# A nanobody against a Bacillales excinuclease

The surface we are looking at belongs to an excinuclease from Bacillales, possibly a single domain of it. The part our nanobody covers is mostly beta strand, with a few loop residues and a little helix, and it mixes aromatic, aliphatic and polar side chains.

Here is the target: MNTRYKITRLNEQEEPMLTLEDLQQFFSTQSDFTYEDAFVSRNQEGVEMRIKGDFFMWHVDQVKVPFRFFDGELYVAISHPVIEEKMKEIAAALDAVYVEG

And here is the starting nanobody: ELQLVESGGGLVQAGGSLTVSCAASGRTTSIPVMGWSRQAPGKERELVAVIMFGGDIDYADTVKGRFTISRDNAKNTLYLQMNSLKPEDTAMYYCAAVDLDSGNQFYWGQGTQVTVSG

A model of the two together, with the target as the first chain:
């Protein structure tokens, strides 16, 4: 079961305040992340699917877990407890909150 | 192995509506991204709508406001509700899914044909 969470920092008008620049700066200090301007996937035949966007890819074990920045918020799908713990760690380090949704 | 089966395609009049479905089976517990692409005759395959990590959604500009993607995780089924259909929406519609545990490899099905007349 996949549950979407978002990491956000809201102002008093409940407007999201994270910026791509802040996230690029923060994640440049995180050696287990890489920035990608597209989510790229391939099938067994080598055909490529690209989804343009701002992705901070968490490298864990043999997988890359995408954290996607969109419209002032950082999104991640939680399919495993280890991803949930990482999401909480990132939110705390950003002085941000996480909410389901 | 993950398998995707599209259904619900058909012939519809311009201005009409149609919902296509995609049933996912096999290894379904680590699929963070699902979406729809389409390929019209003689054209490149184009990504139409994506539902990602916990439900955030992105649409191609050409379908925004007309198409709605949704996902029923309990049924492992992805939907595309298409409204205000135009002849240029005529295409083979392919369901795609990304499997996190296979190194983010994507899979797609055989497609379902949508034909918009008028």
């Amino acid at each position: 079961m996949n549950t979407r969470y978002k990491i956000t920092r809201l102002n008093e008008q409940e407007e999201p305040m994270l910026t791509l620049e802040d996230l690029q700066q923060f994640f440049s200090t995180q050696s287990d992340f890489t920035y990608e301007d597209a989510f790229v996937s391939r099938n067994q035949e080598g055909v490529e699917m690209r989804i343009k966007g701002d992705f901070f890819m968490w490298h864990v074990d043999q997988v890359k877990v995408p954290f996607r920045f969109f419209d002032g918020e950082l999104y991640v799908a939680i399919s495993h407890p280890v991803i949930e713990e990482k999401m909480k760690e990132i939110a705390a380090a950003l002085d941000a909150v996480y909410v389901e949704g | 192995e993950l398998q995707l089966v599209e259904s619900g395609g058909g012939l519809v009049q311009a201005g009409g509506s149609l919902t296509v479905s995609c049933a996912a089976s096999g290894r379904t517990t680590s699929i963070p991204v699902m979406g729809w692409s389409r390929q019209a005759p003689g054209k490149e395959r184009e990504l139409v709508a994506v539902i990602m990590f916990g439900g955030d959604i992105d649409y191609a500009d050409t379908v925004k406001g007309r198409f709605t993607i949704s996902r029923d995780n309990a049924k492992n089924t992805l939907y595309l509700q298409m409204n205000s259909l135009k002849p240029e929406d005529t295409a083979m519609y392919y369901c795609a899914a990304v499997d996190l545990d296979s190194g983010n490899q994507f899979y797609w099905g055989q497609g379902t044909q949508v034909t918009v007349s008028g």

Residues are numbered sequentially along each chain, without an antibody scheme. Every structure and outcome here comes from computation, and none from experiment. Each design makes one substitution in the best sequence so far, which we call the parent.

## Around CDR2 and CDR3

We begin with D58Y in CDR2. The starting nanobody cannot be placed reliably on the target, so we cannot say what its Asp58 touches. The variant's predicted grip is about as tight as before. Its placement is just as uncertain, and we keep aspartate.

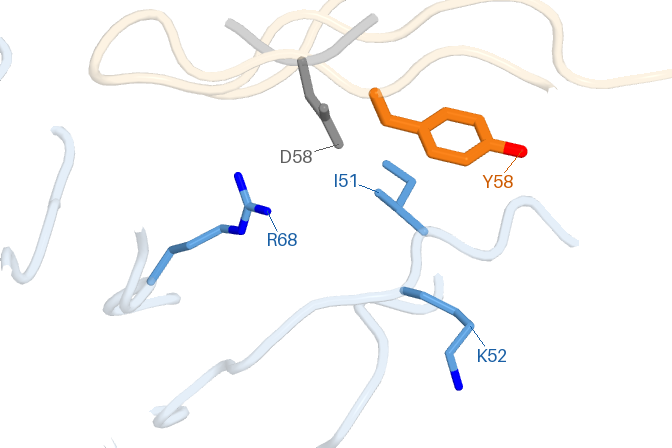
D58Y near target Ile51, Lys52 and Arg68, with the old side chain gray, the new one orange and target residues blue. Dashes in these pictures mark polar contacts in a single prediction; the discussion ignores those that don't recur across predictions.

N104Y puts a large aromatic ring in CDR3, replacing a small amide whose partners are likewise unknown. Grafting it onto the parent loosens the modelled grip. With no trustworthy structure for either complex, contacts cannot tell us why.

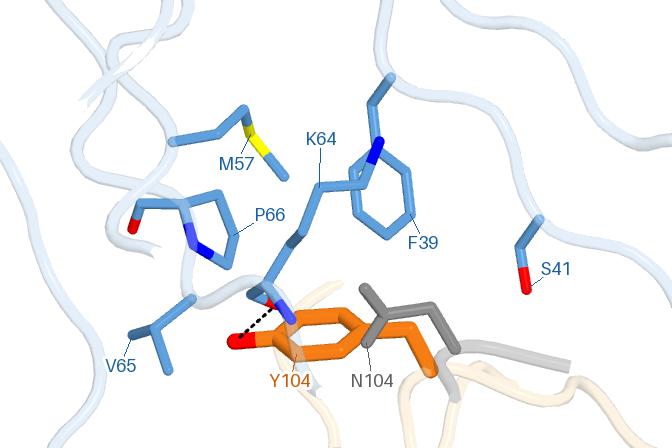
N104Y with target residues including Phe39, Ser41 and Lys64.

N104F replaces the same asparagine with a ring that lacks the hydroxyl. In this variant, the computed interaction is weakened, and the binding geometry stays unresolved. Tyrosine's hydroxyl was therefore probably not the sole problem.

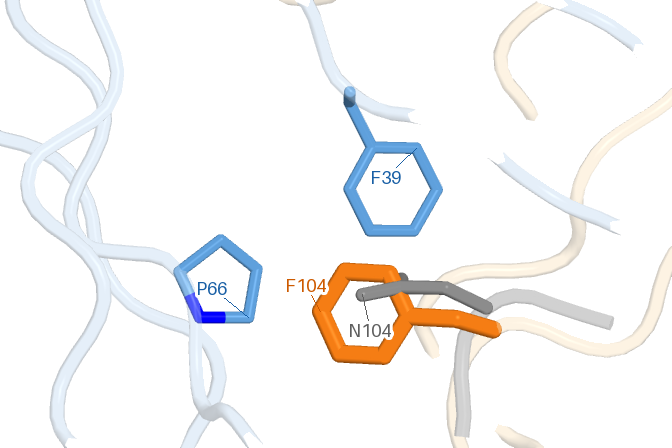
N104F beside target Phe39 and Pro66, with the old binder laid onto the new pose.

N104T gives that position a small, polar, branched side chain. By the model's reckoning, this is a weaker binder than the parent. We still have no dependable contacts, but size alone seems not to explain the preference for asparagine, which stays.

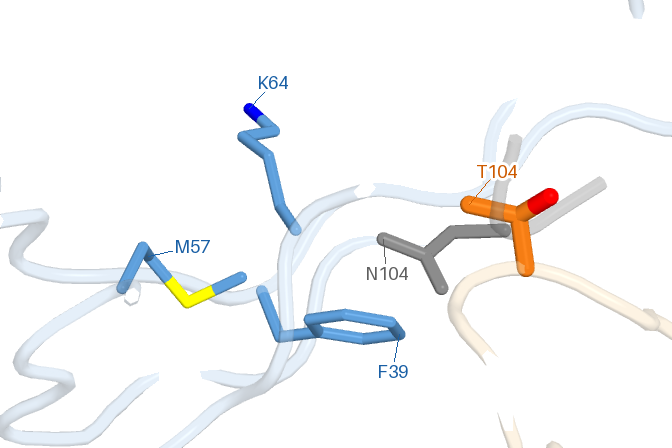
N104T with target Phe39, Met57 and Lys64.

L100Y, also in CDR3, exchanges a leucine with no assignable contacts for tyrosine. Against the target, the variant is predicted to perform worse than the parent. Its position is too uncertain to reveal a cause, and leucine remains.

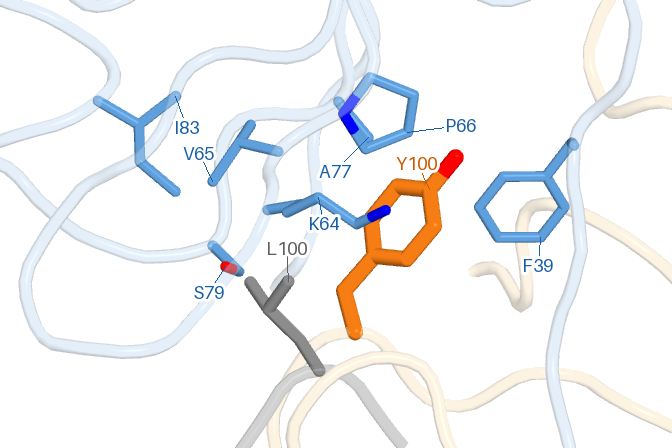
L100Y with target residues including Phe39, Val65, Pro66 and Ala77.

Back in CDR2, G55S adds a small side chain to a glycine whose surroundings we cannot define. The expected grip is neither appreciably tighter nor looser. The nanobody still has no settled orientation, and we stay with glycine.

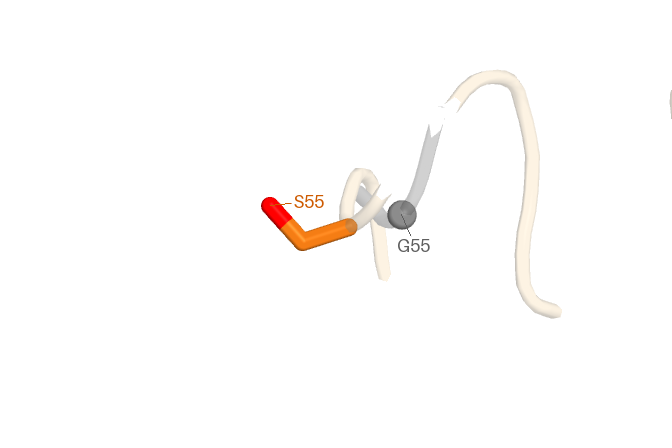
G55S, with the old binder laid onto the new pose and no target residue close enough to draw.

Q105E turns a neutral CDR3 amide, again without known partners, into an acid. Making this substitution leaves the predicted grip essentially unchanged. The added charge does not resolve the placement, so glutamine stays.

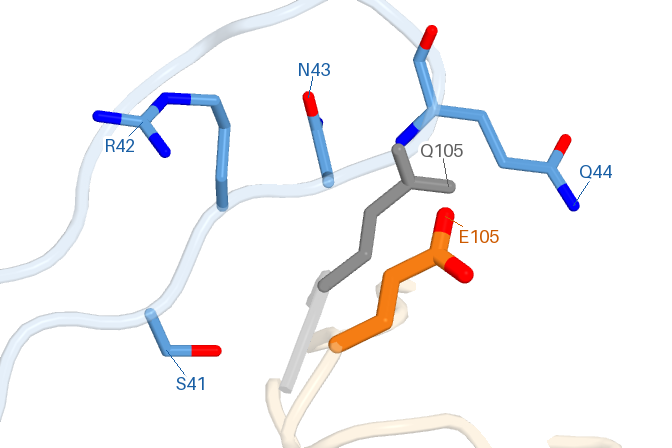
Q105E alongside target Ser41, Arg42, Asn43 and Gln44.

D56I replaces a CDR2 aspartate, whose contacts are also undefined, with a branched hydrocarbon. In this variant, the computed interaction is greatly strengthened. The nanobody now sits in a well-defined position, with its Ile56 against target Arg68, Phe70 and Tyr75. Two aromatic rings and the aliphatic stem of an arginine plausibly suit isoleucine better than a carboxylate, which is costly to strip of water. This design becomes the parent.

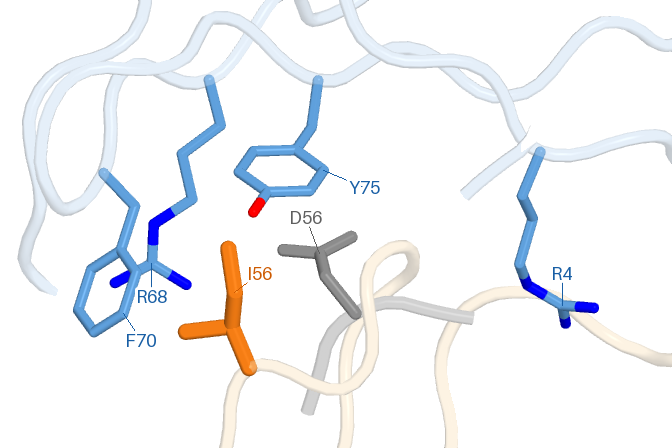
D56I with target Arg4, Arg68, Phe70 and Tyr75.

## The patch around target Phe39

V98L lengthens a CDR3 valine that rests on target Phe39. By the model's reckoning, the variant is a far weaker binder than the parent. It can no longer be placed with confidence. Perhaps the space fits valine too closely to accept a longer, differently branched side chain. We keep valine.

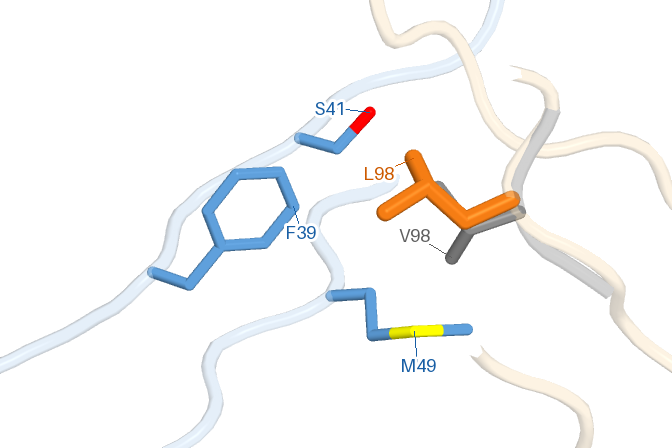
V98L with target Phe39, Ser41 and Met49.

L100V shortens a CDR3 leucine that only grazes target Phe39, Pro66 and Ala77. This design is predicted to perform far worse than the parent. Binder Val100 just brushes target Ser79; elsewhere, binder Phe53 gains contact with target Arg68, and binder Thr29 leaves target Met1. These shifts hardly explain so large an effect. Leucine stays, having also outranked tyrosine in the starting background.

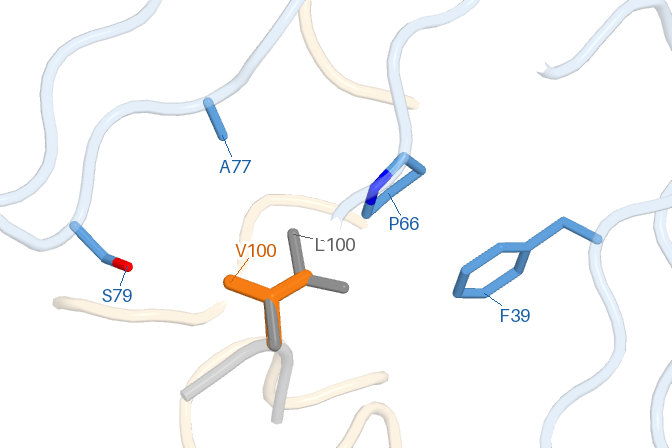
L100V with target Phe39, Pro66, Ala77 and Ser79.

## CDR2 and target Arg68

D58Q removes the charge from binder Asp58, which in this parent forms a salt bridge with target Arg68. The modelled grip is about the same as before. Glutamine hydrogen-bonds to that arginine and to the backbone of target Lys52, while binder Thr29 loses target Met1. The new bonds may compensate for the salt bridge, but the parent is unchanged.

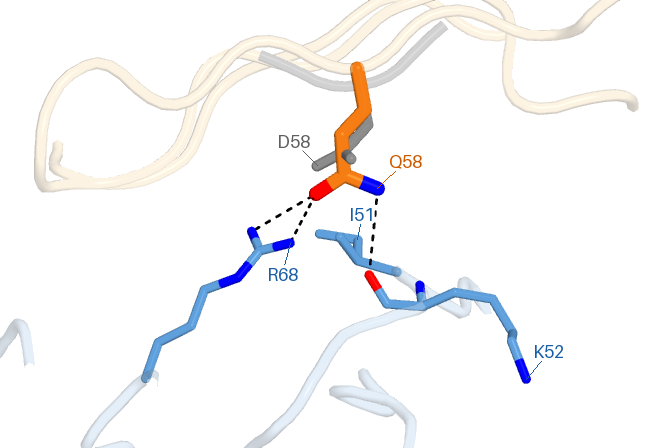
D58Q with target Ile51, Lys52 and Arg68.

F53Y adds a hydroxyl to a binder ring nestled among target Arg4, Pro66, Tyr75, Val76 and Ala77. Grafting it onto the parent loosens the predicted grip. Tyrosine keeps most of those neighbours, gains target Arg68, and hydrogen-bonds to the backbone of target Pro66 instead of packing there; its own backbone bonds to target Arg4. However, binder Met52 loses target Phe39 and Arg68, and binder Thr29 loses target Met1. The hydrogen bonds seem not to repay the disturbed packing, so phenylalanine stays.

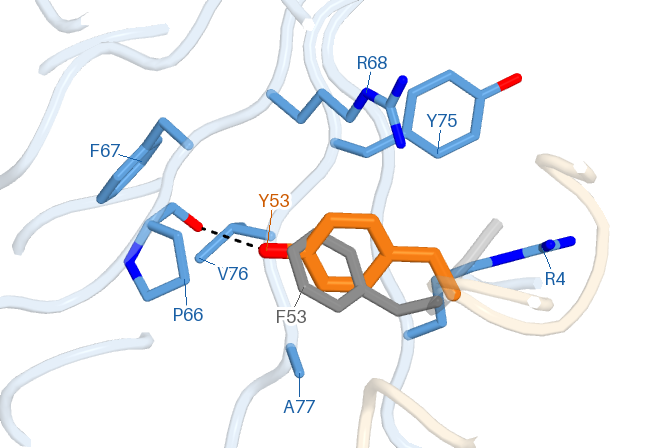
F53Y with target residues including Arg4, Pro66, Arg68 and Tyr75.

## The target's Ser41 strand and the Ala77 region

F106R puts a positive charge in CDR3. The parent's phenylalanine lies against target Ser41, Arg42, Asn43, Val47 and Met49, and its backbone hydrogen-bonds to the first two. In this variant, the computed interaction is severely weakened. No reliable binding geometry survives. A long, charged side chain may be hard to accommodate on this partly nonpolar surface near target Arg42, and we do not carry it forward.

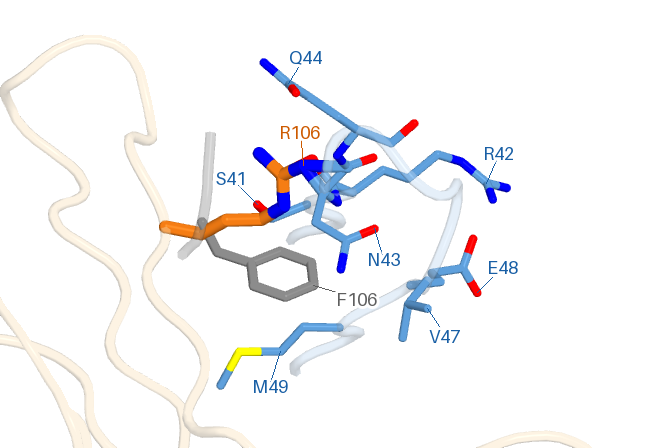
F106R with target residues including Ser41, Arg42, Asn43 and Met49.

D101T replaces a CDR3 aspartate that hydrogen-bonds to target Ser79. The model rates this a weaker binder than the parent. Threonine finds no lasting partner. Elsewhere, binder Met52 and Leu100 gain target Ile51 and Ile78 respectively, binder Phe53 trades target Arg4 for Arg68, and binder Arg71 is no longer close to target Arg4. The missing hydrogen bond may contribute, though so much rearrangement blurs the cause. Aspartate stays.

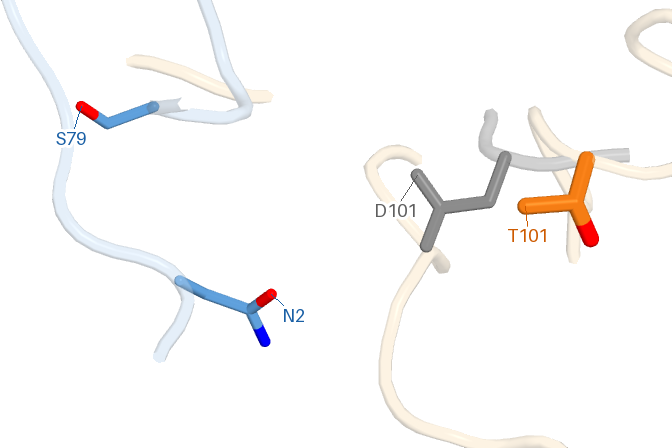
D101T with target Asn2 and Ser79.

P32I changes a CDR1 proline that makes only glancing contact with target Asn2, Arg4 and Ala77. Against the target, the variant is expected to perform better than the parent. Isoleucine settles onto target Phe39, Pro66 and Ala77. Binder Leu100 also gains target Val63 and Val65, and binder Phe53 gains target Arg68. This fuller nonpolar packing probably outweighs losing the bond from binder Asp101 to target Ser79. Our parent is now D56I+P32I.

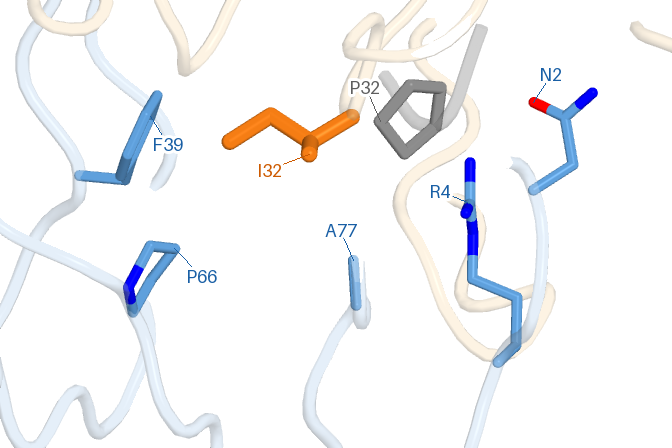
P32I with target Asn2, Arg4, Phe39, Pro66 and Ala77.

F106N puts a small amide in place of the binder ring that spans target Ser41, Arg42, Asn43, Val47 and Met49. The predicted grip is tighter than before. Asparagine keeps the bond from its backbone to target Ser41, and adds hydrogen bonds to the side chains of target Ser41 and Asn43 and the backbones of target Ser41 and Val47. Binder Val98 now reaches target Ser41, and binder Asp101 regains target Ser79.

A short, neutral amide can apparently satisfy polar groups that phenylalanine merely covers, whereas arginine may have the wrong length and charge. The parent becomes D56I+P32I+F106N.

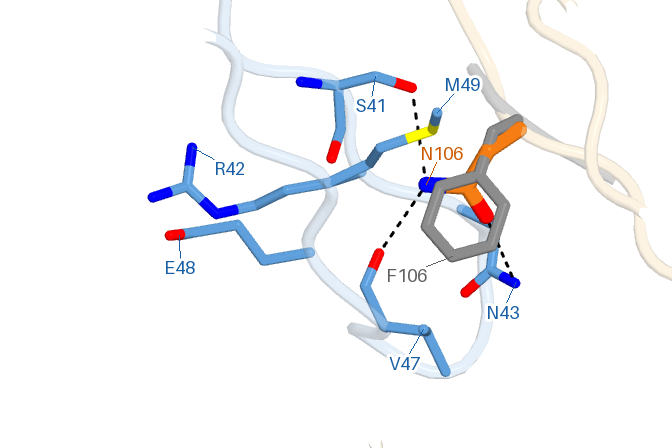
F106N with target residues including Ser41, Asn43 and Val47.

## Around target Ile51

V50H introduces a polar ring in CDR2, where valine leans on target Ile51. Adding it to the parent leaves the modelled grip much as it was. Histidine touches the same isoleucine, while the salt bridge from binder Asp58 to target Arg68 disappears. As with D58Q, that bridge looks dispensable. We retain valine.

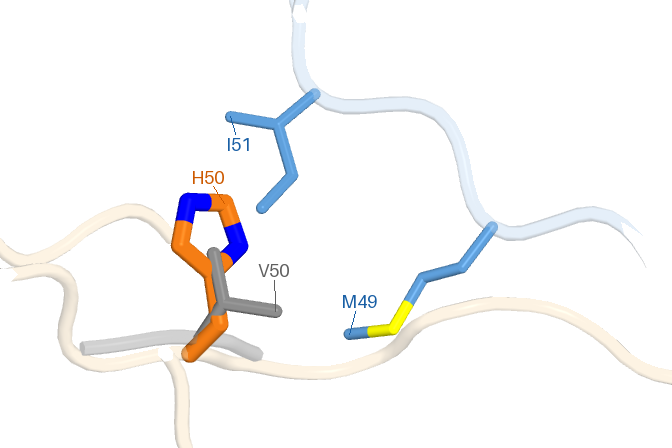
V50H with target Met49 and Ile51.

V33L enlarges a CDR1 valine that also contacts target Ile51. In this variant, the computed interaction is preserved. Leucine keeps that contact, and binder Asn106 picks up target Met49. There seems to be room for the extra carbon but little reward for it, so the parent stands.

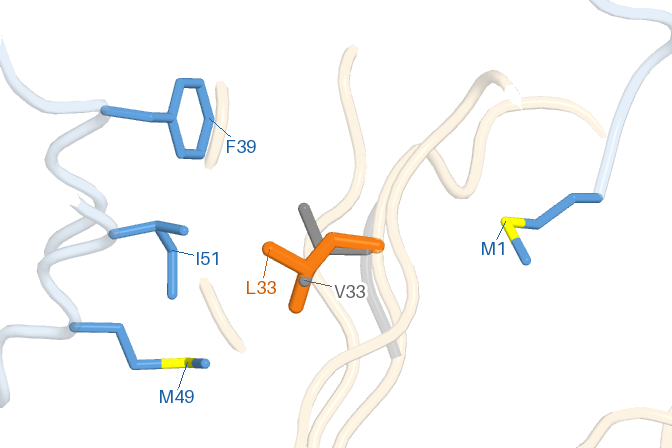
V33L with target Met1, Phe39, Met49 and Ile51.

## The interface as a whole

The best design in the series is D56I+P32I+F106N. It is predicted to bind far better than the start, with a confidently modelled interface.

Here is its sequence: ELQLVESGGGLVQAGGSLTVSCAASGRTTSIIVMGWSRQAPGKERELVAVIMFGGIIDYADTVKGRFTISRDNAKNTLYLQMNSLKPEDTAMYYCAAVDLDSGNQNYWGQGTQVTVSG

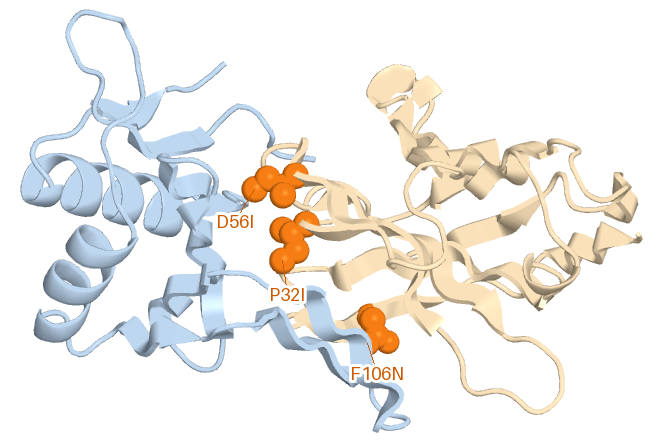
The whole final complex, with the target pale blue, the binder pale orange and the side chains of D56I+P32I+F106N as orange spheres.

So what does this target want? The predictions favor nonpolar side chains over its aromatic patches. Binder Ile56, which brings the largest gain, covers target Arg68, Phe70 and Tyr75, with binder Phe53 alongside. Binder Ile32, Met52 and Val98 gather around target Phe39, and binder Leu100 meets target Val65. Binder Leu47, Ala96 and Trp108 add packing around target Val47 and Met49, though no substitution tests them.

Where the target offers hydrogen bonds, the predictions favor short polar residues: binder Asn106 at target Ser41 and Asn43, binder Asn104 at target Ser41 and the Lys64 backbone, and binder Asp101 at target Ser79. Binder positions 33, 50 and 58 tolerate the alternatives tried. So do 55 and 105, though these were tested only while the placement was uncertain.

In the binder, the predictions argue against aspartate at 56, proline at 32, tyrosine at 53, leucine at 98, valine or tyrosine at 100, threonine at 101, phenylalanine, tyrosine or threonine at 104, and arginine at 106. Matching polarity is only part of the job: at positions 98 and 100, even an exchange between valine and leucine carries a large predicted cost.